Reading an antibody interface on the GIPC1 PDZ domain

The target was the PDZ domain of mouse GIPC1, an adaptor protein.

Target sequence: EVEVFKSEEALGLTITDNGAGYAFIKRIKEGSVIDHIQLISVGDMIEAINGQSLLGCRHYEVARLLKELPRGRTFTLKLTE

The site centred on a short helix carrying D35 and H36 and the loop after it, from I37 to V42. To one side lay R27, I28, E30 and G31, and nearby were D44 and both ends of the target chain, including E3 and E81. The binder was an antibody Fv, and its heavy and light chains are each numbered sequentially here.

Starting design: VH: EVQLVESGGGLVQPKGSLKLSCAASGFTFSNYSMNWVRQAPGKGLEWVARISNKANNYVTYYADSVKDRFTISRDDSQSMLYLQMNNLKTEDTAMYYCVRYSRPYWGQGTSVTVSS VL: DIQMTQSPASLSASVGETVTITCRASGNANYRVAWFQQKQGKSPQLLVYNAKNLADGVPSRFSGSGSGTQYSLKINSLQPEDFGSYYCQHNGVGTTTFGGGTKLEIK

Backbone model:
């Protein structure tokens, strides 16, 4: 798990999926909130946000969940390489 | 196992050129931004250059001290990182490290000495 | 580019003591600060990322703190293996800067 402080509205993640399992990171914008966390990489699968499983979620659902997280607070990501 | 193995260092005269290589293994090289960092004898760490991953279109960044003299490049098909160093100066004398940015990993370094 | 001014440049301490190393950023670093340990003759090893988070396998006696322009690395109950050099690192958009380093020596 990795802790993320949402200091900006945009996290800098581009997420996709193949219709099965977990969505995964396609791109991390350089200089973004996510980019400076040196434990997150392109190709990582996003298994959970704040402990809630994302199995079966489409990438646009995961993106909406991340967008809805409050700015100025910390959340957790469970990632699989 | 992640491995980064630098090579190509040596002794070179001022205004000369040298090309460093870094062979990467144990991870998907194209997913990672890569850096060169150097350390002069008895001195601290100095970042030299960065090249972004495939997803960010291989954008390059340079420290002011080496801009226009050094060129960072990569070959993702061979999992290789390079540093072309031109117009070398004595202040470029250092150990040069190949460094993976995310989930950081540092190679063992290759030594460059610029001396008359 | 944000410059990191690290202090002190050197520090002598005894086993069991607690020490603090600081980095002052020339502008708001926005938690984009990491700390590295370098033992003599070895490559640097990551200790802290995101200003406050310990890297895997790092003993809990290490801690990072700070915000804005001021960041610190604290080492509680120094052990013999903790002596060496420490560097803060700031990551900007594509760029990286290091503090000048702190050499931690046994008293």
């Amino acid at each position: 798990e990795v802790e993320v402080f949402k200091s900006e509205e945009a996290l800098g993640l581009t997420i996709t999926d193949n219709g099965a399992g977990y969505a995964f990171i396609k791109r991390i914008k350089e200089g973004s909130v996510i980019d400076h966390i040196q434990l997150i990489s392109v190709g990582d699968m996003i298994e959970a946000i704040n402990g809630q499983s994302l199995l079966g979620c489409r990438h646009y659902e995961v993106a909406r969940l991340l967008k809805e997280l409050p700015r100025g607070r910390t959340f957790t990501l469970k990632l699989t390489e | 196992e992640v491995q980064l193995v630098e090579s190509g260092g040596g002794l070179v005269q001022p205004k000369g050129s040298l090309k460093l290589s870094c062979a990467a293994s144990g991870f998907t090289f194209s997913n990672y931004s890569m850096n060169w960092v150097r350390q002069a004898p008895g001195k601290g760490l100095e970042w030299v250059a960065r090249i972004s991953n495939k997803a960010n279109n291989y954008v390059t960044y340079y420290a002011d001290s080496v801009k226009d003299r050094f060129t960072i490049s990569r070959d993702d098909s061979q999992s290789m990182l390079y540093l072309q160093m031109n117009n070398l100066k004595t202040e470029d004398t250092a150990m040069y490290y190949c460094v993976r940015y995310s989930r950081p990993y540092w190679g063992q370094g290759t030594s460059v000495t610029v001396s008359s | 580019d944000i410059q990191m001014t690290q202090s002190p440049a050197s520090l002598s301490a005894s086993v069991g003591e607690t020490v603090t190393i600081t980095c002052r950023a020339s502008g708001n670093a926005n938690y984009r600060v990491a700390w590295f340990q370098q033992k003599q003759g070895k490559s640097p090893q990551l200790l802290v990322y995101n200003a406050k988070n310990l890297a895997d396998g790092v003993p809990s006696r290490f801690s990072g703190s700070g915000s804005g322009t001021q960041y610190s690395l604290k080492i509680n109950s120094l052990q013999p293996e903790d002596f060496g050099s420490y560097y803060c690192q700031h990551n900007g958009v594509g760029t990286t800067t290091f503090g000048g380093g702190t050499k931690l020596e046994i008293k």

The structures were all computed, and the effect of each substitution was inferred from a model's assessment of the predicted interface, with nothing measured. Each variant was compared with the parent sequence, meaning the best design up to that point.

The first variant changed heavy-chain S to N at position 33, S to R at position 52 and S to L at position 102, and was predicted to be strongly deleterious. No reliable binding arrangement emerged. In the parent, S33 in CDR-H1 and S52 in CDR-H2 only grazed the target's E30, while S102 in CDR-H3 lay against Q38 and hydrogen-bonded to S41. Leucine is larger and has no hydroxyl, so it may have suited that polar spot poorly, but the three effects could not be separated.

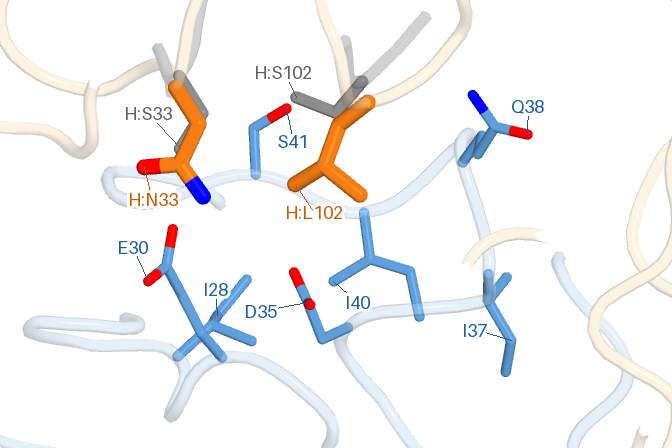
Heavy-chain S to L at position 102 and S to N at position 33 are overlaid on the parent's pose near target E30, D35, Q38 and S41, with old side chains gray, new ones orange and the target blue. Dashes in these pictures mark polar contacts in a single prediction; the description keeps to bonds found in a majority of the models.

Heavy-chain Y to S at position 101, in CDR-H3, was predicted to be highly deleterious. The tyrosine had rested on the target's D35 and Q38, hydrogen-bonding to the backbone of D35 and, through its own backbone, to Q38. Serine scarcely reached Q38, whose light-chain hydrogen-bond partner switched from N91 to Q89. Both side chains carry a hydroxyl, so the ring's reach and packing surface were probably what mattered.

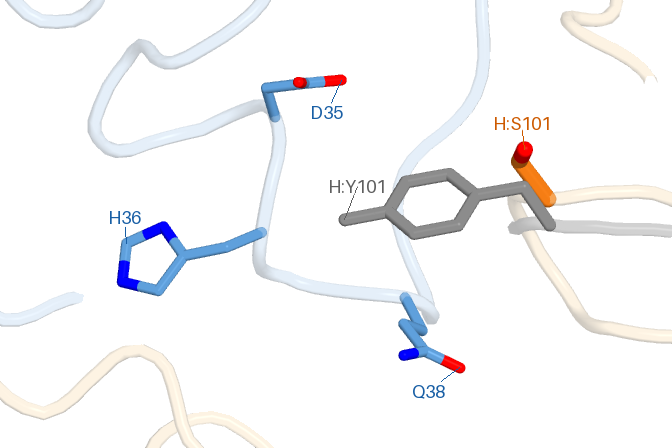
Heavy-chain Y to S at position 101 is shown with target D35, H36 and Q38.

Changing light-chain N to D at position 91, in CDR-L3, was predicted to be severely deleterious. The asparagine had hydrogen-bonded to the target's Q38, and with aspartate the complex could not be modelled with confidence. The two residues are almost the same shape, but aspartate is charged and its side chain cannot donate a hydrogen bond. Burying that charge against an already acidic site may have been costly.

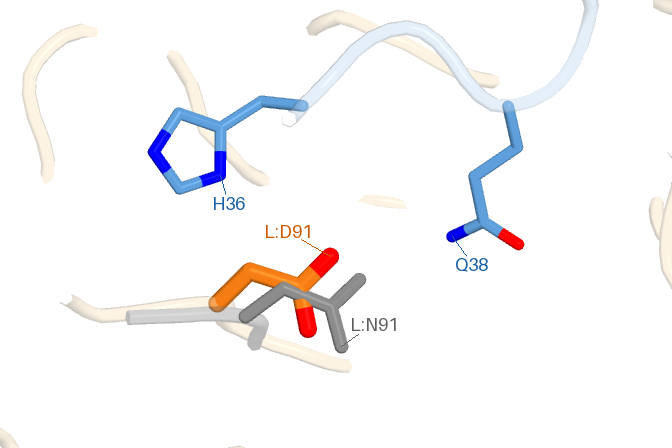
Light-chain N to D at position 91 appears beside target H36 and Q38.

A deleterious effect was predicted for heavy-chain Y to D at position 101. Like serine, aspartate kept only a faint contact with the target's Q38, and light-chain N91 lost its bond to that residue. This again suggested that a short side chain could not replace the ring. The contacts did not explain why the penalty was milder than with serine.

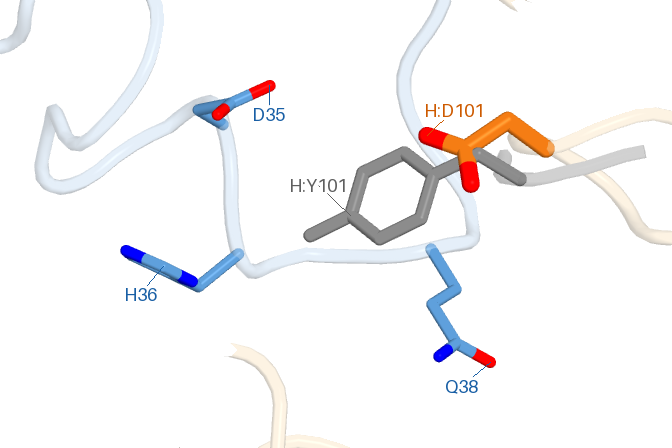
Heavy-chain Y to D at position 101 is drawn with target D35, H36 and Q38.

Light-chain Y to P at position 31, in CDR-L1, was predicted to be neutral and was not kept. Either residue merely brushed the target's H36, and a new hydrogen bond from the backbone of heavy-chain A55 to the target's R27 brought no evident benefit. This tyrosine sat at the rim, where its ring apparently contributed little.

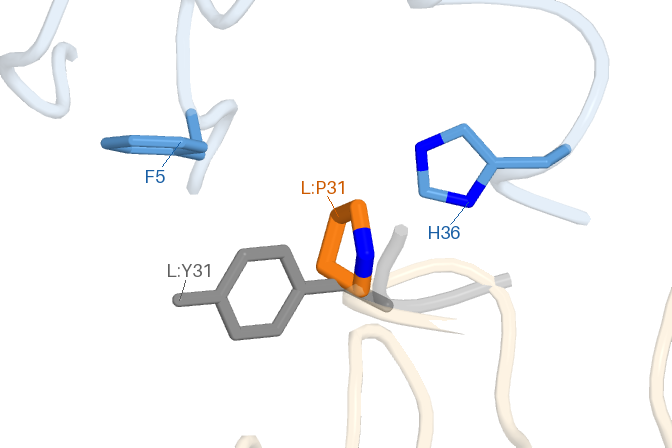
Light-chain Y to P at position 31 is shown near target F5 and H36.

Heavy-chain S to L at position 102, combined with light-chain Y to F at position 31 and N to S at position 53, was predicted to be strongly deleterious. The modelled placement was too uncertain to read. In the parent, both light-chain residues had been marginal, Y31 near the target's H36 and N53, in CDR-L2, near E3. Heavy-chain leucine 102 was shared with the first variant and again removed the hydroxyl that bonded to the target's S41, making it a suspect, although it was never tested alone.

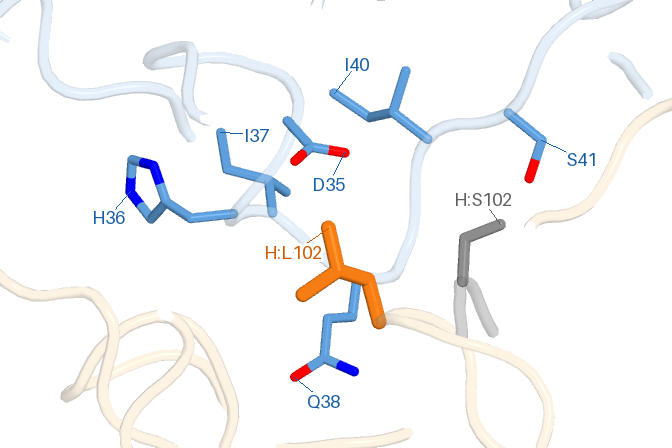
Heavy-chain S to L at position 102 is overlaid on the parent's pose among target Q38, I40 and S41.

Light-chain R to Y at position 32, in CDR-L1, was predicted to be beneficial, and this variant became the parent sequence. Arginine had lain against the target's H36 and hydrogen-bonded to the backbone of G31. Tyrosine gave up the bond but kept the packing. A rigid aromatic ring may have been a better partner for histidine than a flexible, charged chain, enough to outweigh the lost hydrogen bond.

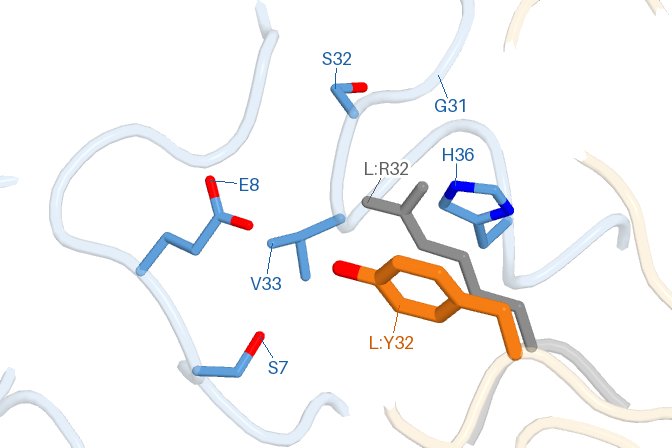
Light-chain R to Y at position 32 is shown with target G31, V33 and H36.

The next variant carried heavy-chain N to Y at position 31, Y to N at position 101 and R to N at position 103, and was predicted to be highly deleterious. It found no dependable placement. In the parent, N31 in CDR-H1 touched the target's V42 and bonded to its backbone. R103 in CDR-H3 formed salt bridges with D44 and E81, packed against L39 and E81, and hydrogen-bonded along the loop at Q38, L39 and S41. Losing that long cation and the Y101 ring together plausibly undermined the centre of the interface.

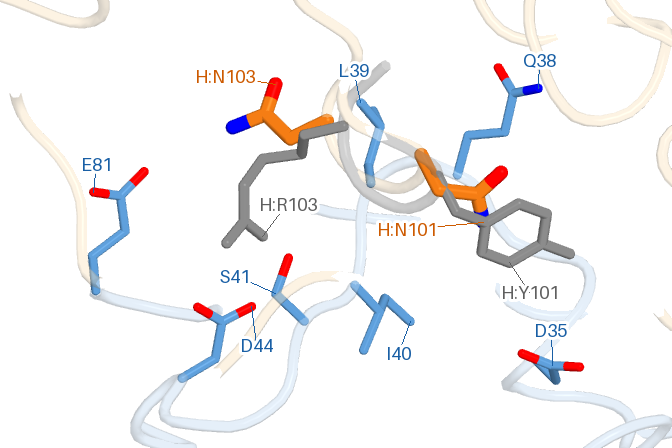
Heavy-chain R to N at position 103 and Y to N at position 101 are drawn with target D35, Q38, D44 and E81.

For light-chain D to M at position 56, in CDR-L2, the prediction was neutral, and the parent was retained. Neither residue made lasting contact with the target, which probably explained why trading a charge for a hydrophobic side chain mattered so little.

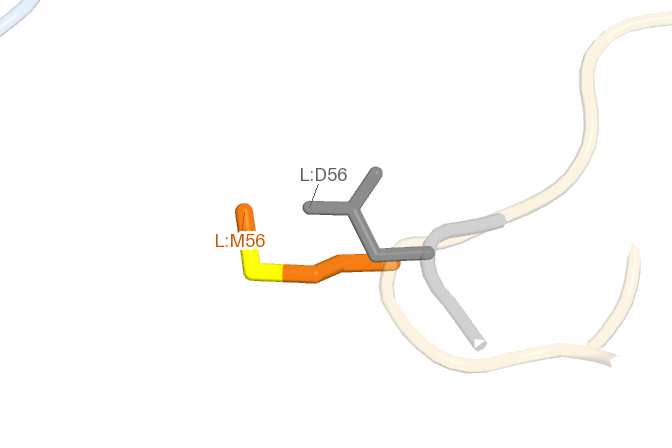
Light-chain D to M at position 56 is shown with no target residue close enough to draw.

On its own, heavy-chain R to Y at position 103 was predicted to be severely deleterious. No trustworthy complex was obtained. Tyrosine is large and can hydrogen-bond, but it cannot form arginine's salt bridges to the target's D44 and E81. This position therefore seemed to need a positive charge on a long, flexible side chain, with bulk alone being insufficient.

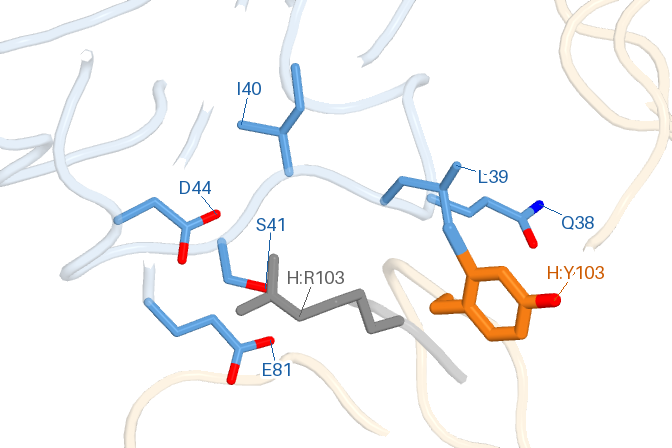
Heavy-chain R to Y at position 103 appears among target L39, S41, D44 and E81.

Heavy-chain N to S at position 31 and S to L at position 52, with light-chain Y to F at position 49, were predicted to be strongly deleterious. The binder's placement became uncertain. Light-chain Y49, a framework residue, had covered the target's hydrophobic I37 and L39, which phenylalanine could in principle also do. Serine shortened the side chain facing the target's V42, and leucine put a nonpolar group near E30. None of these could be singled out as the cause.

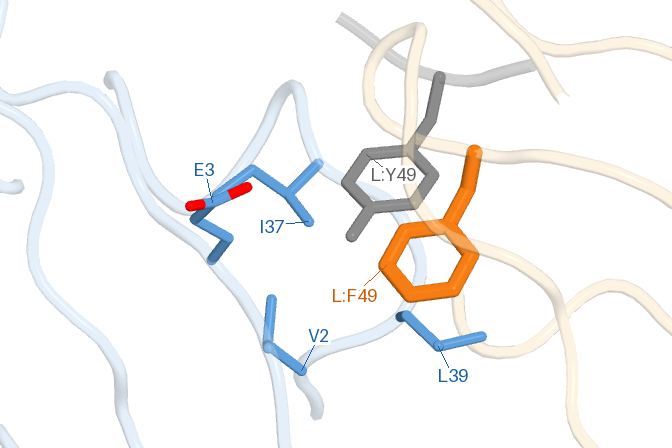
Light-chain Y to F at position 49 is shown with target V2, E3, I37 and L39.

A large deleterious effect was predicted for heavy-chain N to M at position 31, N to D at position 56 and R to D at position 103. The model gave no convincing complex. In the parent, N56 in CDR-H2 had hydrogen-bonded to the target's R27 and the backbone of I28 while resting on E30. The variant placed one acid there and another where arginine had paired with D44 and E81, and it removed the amide facing V42. Charge repulsion was a likely contributor, consistent with the other replacements of R103.

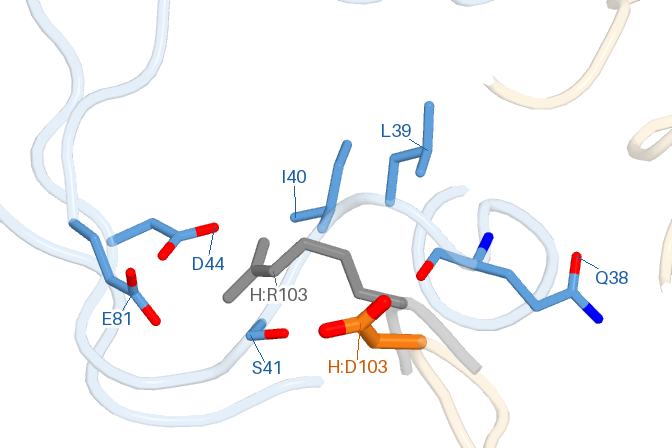
Heavy-chain R to D at position 103 is drawn beside target S41, D44 and E81.

Heavy-chain S to K at position 33, with light-chain N to L at position 53 and G to N at position 92, was predicted to be beneficial, and all three substitutions were carried forward. Where serine had hardly reached the target's E30, lysine formed salt bridges with both E30 and D35, taking them over from heavy-chain R50. Heavy-chain S52 gained a hydrogen bond to E30, while Y101 stopped packing on D35. In the light chain, L53 lay against the target's E3 in place of a hydrogen bond, and N92 in CDR-L3 made no steady contact, whereas glycine had grazed G31 and H36. Lysine may have been better placed than R50 to meet the acidic pair, but the gain belonged to the set.

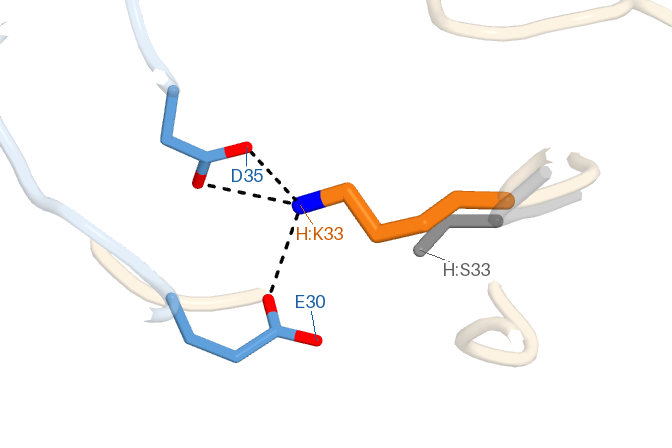
Heavy-chain S to K at position 33 is shown with target E30 and D35.

Combining heavy-chain Y to T at position 101 with light-chain Y to S at position 32 and N to L at position 91 was predicted to be highly deleterious. Threonine only skimmed the target's Q38, and leucine lost the hydrogen bond to it. Both new light-chain residues packed against the target's H36, and serine also bonded to it. Heavy-chain Y32 gained a bond to the target's S41, and K33 added contacts with I28 and E30. These additions apparently could not make up for two missing rings and a looser hold on Q38.

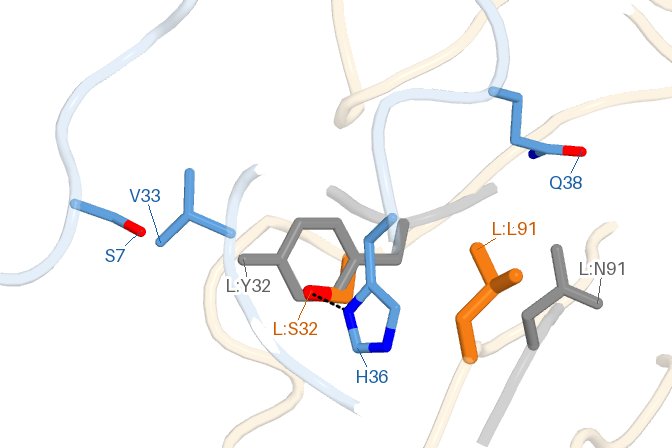
Light-chain N to L at position 91 and Y to S at position 32 are drawn with target V33, H36 and Q38.

Heavy-chain N to T at position 56, together with light-chain A to R at position 55 and D to M at position 56, was predicted to be beneficial and gave a new parent sequence. Threonine stayed against the target's R27 and E30 but gave up the hydrogen bonds to R27 and I28. The two CDR-L2 positions, previously out of contact, now reached the target, R55 at L39 and M56 at E1. Hydrogen bonds were also lost from heavy-chain S52 to E30, and from the heavy-chain Y101 backbone and light-chain N91 to Q38. Broader packing may have outweighed these losses. Since the methionine had been neutral alone in an earlier parent, any contribution from it probably depended on the other changes.

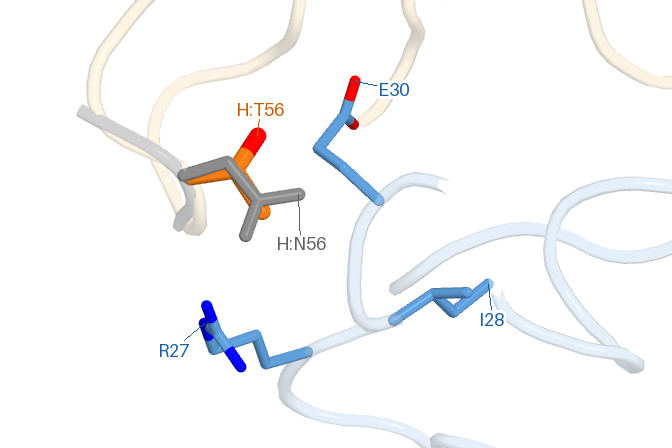
Heavy-chain N to T at position 56 appears with target R27, I28 and E30.

Heavy-chain N to H at position 31 was predicted to be neutral and was not adopted. Histidine preserved the packing on the target's V42 and the backbone hydrogen bond to S41, and added a bond to the backbone of V42. That bond may have been worth little at an edge where water could supply the same interaction.

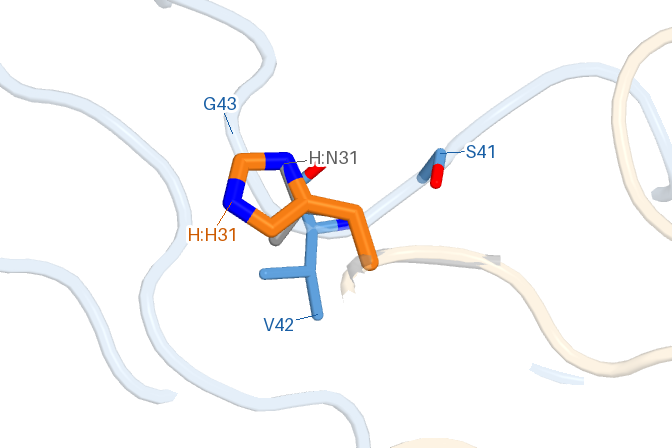
Heavy-chain N to H at position 31 is shown beside target S41, V42 and G43.

The best design overall was thus the variant that introduced heavy-chain T56. It also carried heavy-chain K33 and light-chain Y32, L53, R55, M56 and N92. Its interface was modelled with confidence and was predicted to be far better than that of the starting design.

Final design: VH: EVQLVESGGGLVQPKGSLKLSCAASGFTFSNYKMNWVRQAPGKGLEWVARISNKATNYVTYYADSVKDRFTISRDDSQSMLYLQMNNLKTEDTAMYYCVRYSRPYWGQGTSVTVSS VL: DIQMTQSPASLSASVGETVTITCRASGNANYYVAWFQQKQGKSPQLLVYNAKLLRMGVPSRFSGSGSGTQYSLKINSLQPEDFGSYYCQHNNVGTTTFGGGTKLEIK

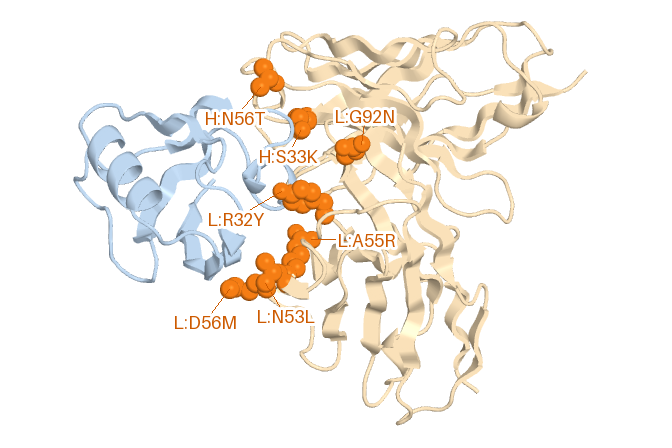
The whole final complex is shown with the target pale blue, the binder pale orange and side chains that differ from the start as orange spheres.

The predictions favored an interface anchored by CDR-H3. Heavy-chain position 101 called for a large ring, tyrosine, beside the target's D35 and Q38, and position 103 for arginine facing D44 and E81. Between them, a small polar serine at position 102 was retained against I40 and S41. Tyrosine was preferred to arginine at light-chain position 32 against the target's H36, and an uncharged amide to an acid at light-chain position 91. With less certainty, because the substitutions came in groups, the predictions also favored lysine at heavy-chain position 33 for E30 and D35, and wider CDR-L2 packing around light-chain Y49 on L39 and the target's first residues. They argued against shrinking heavy-chain Y101, removing the charge of R103 or bringing acids into the centre of the site, and extra hydrogen bonds at the rim offered little predicted benefit.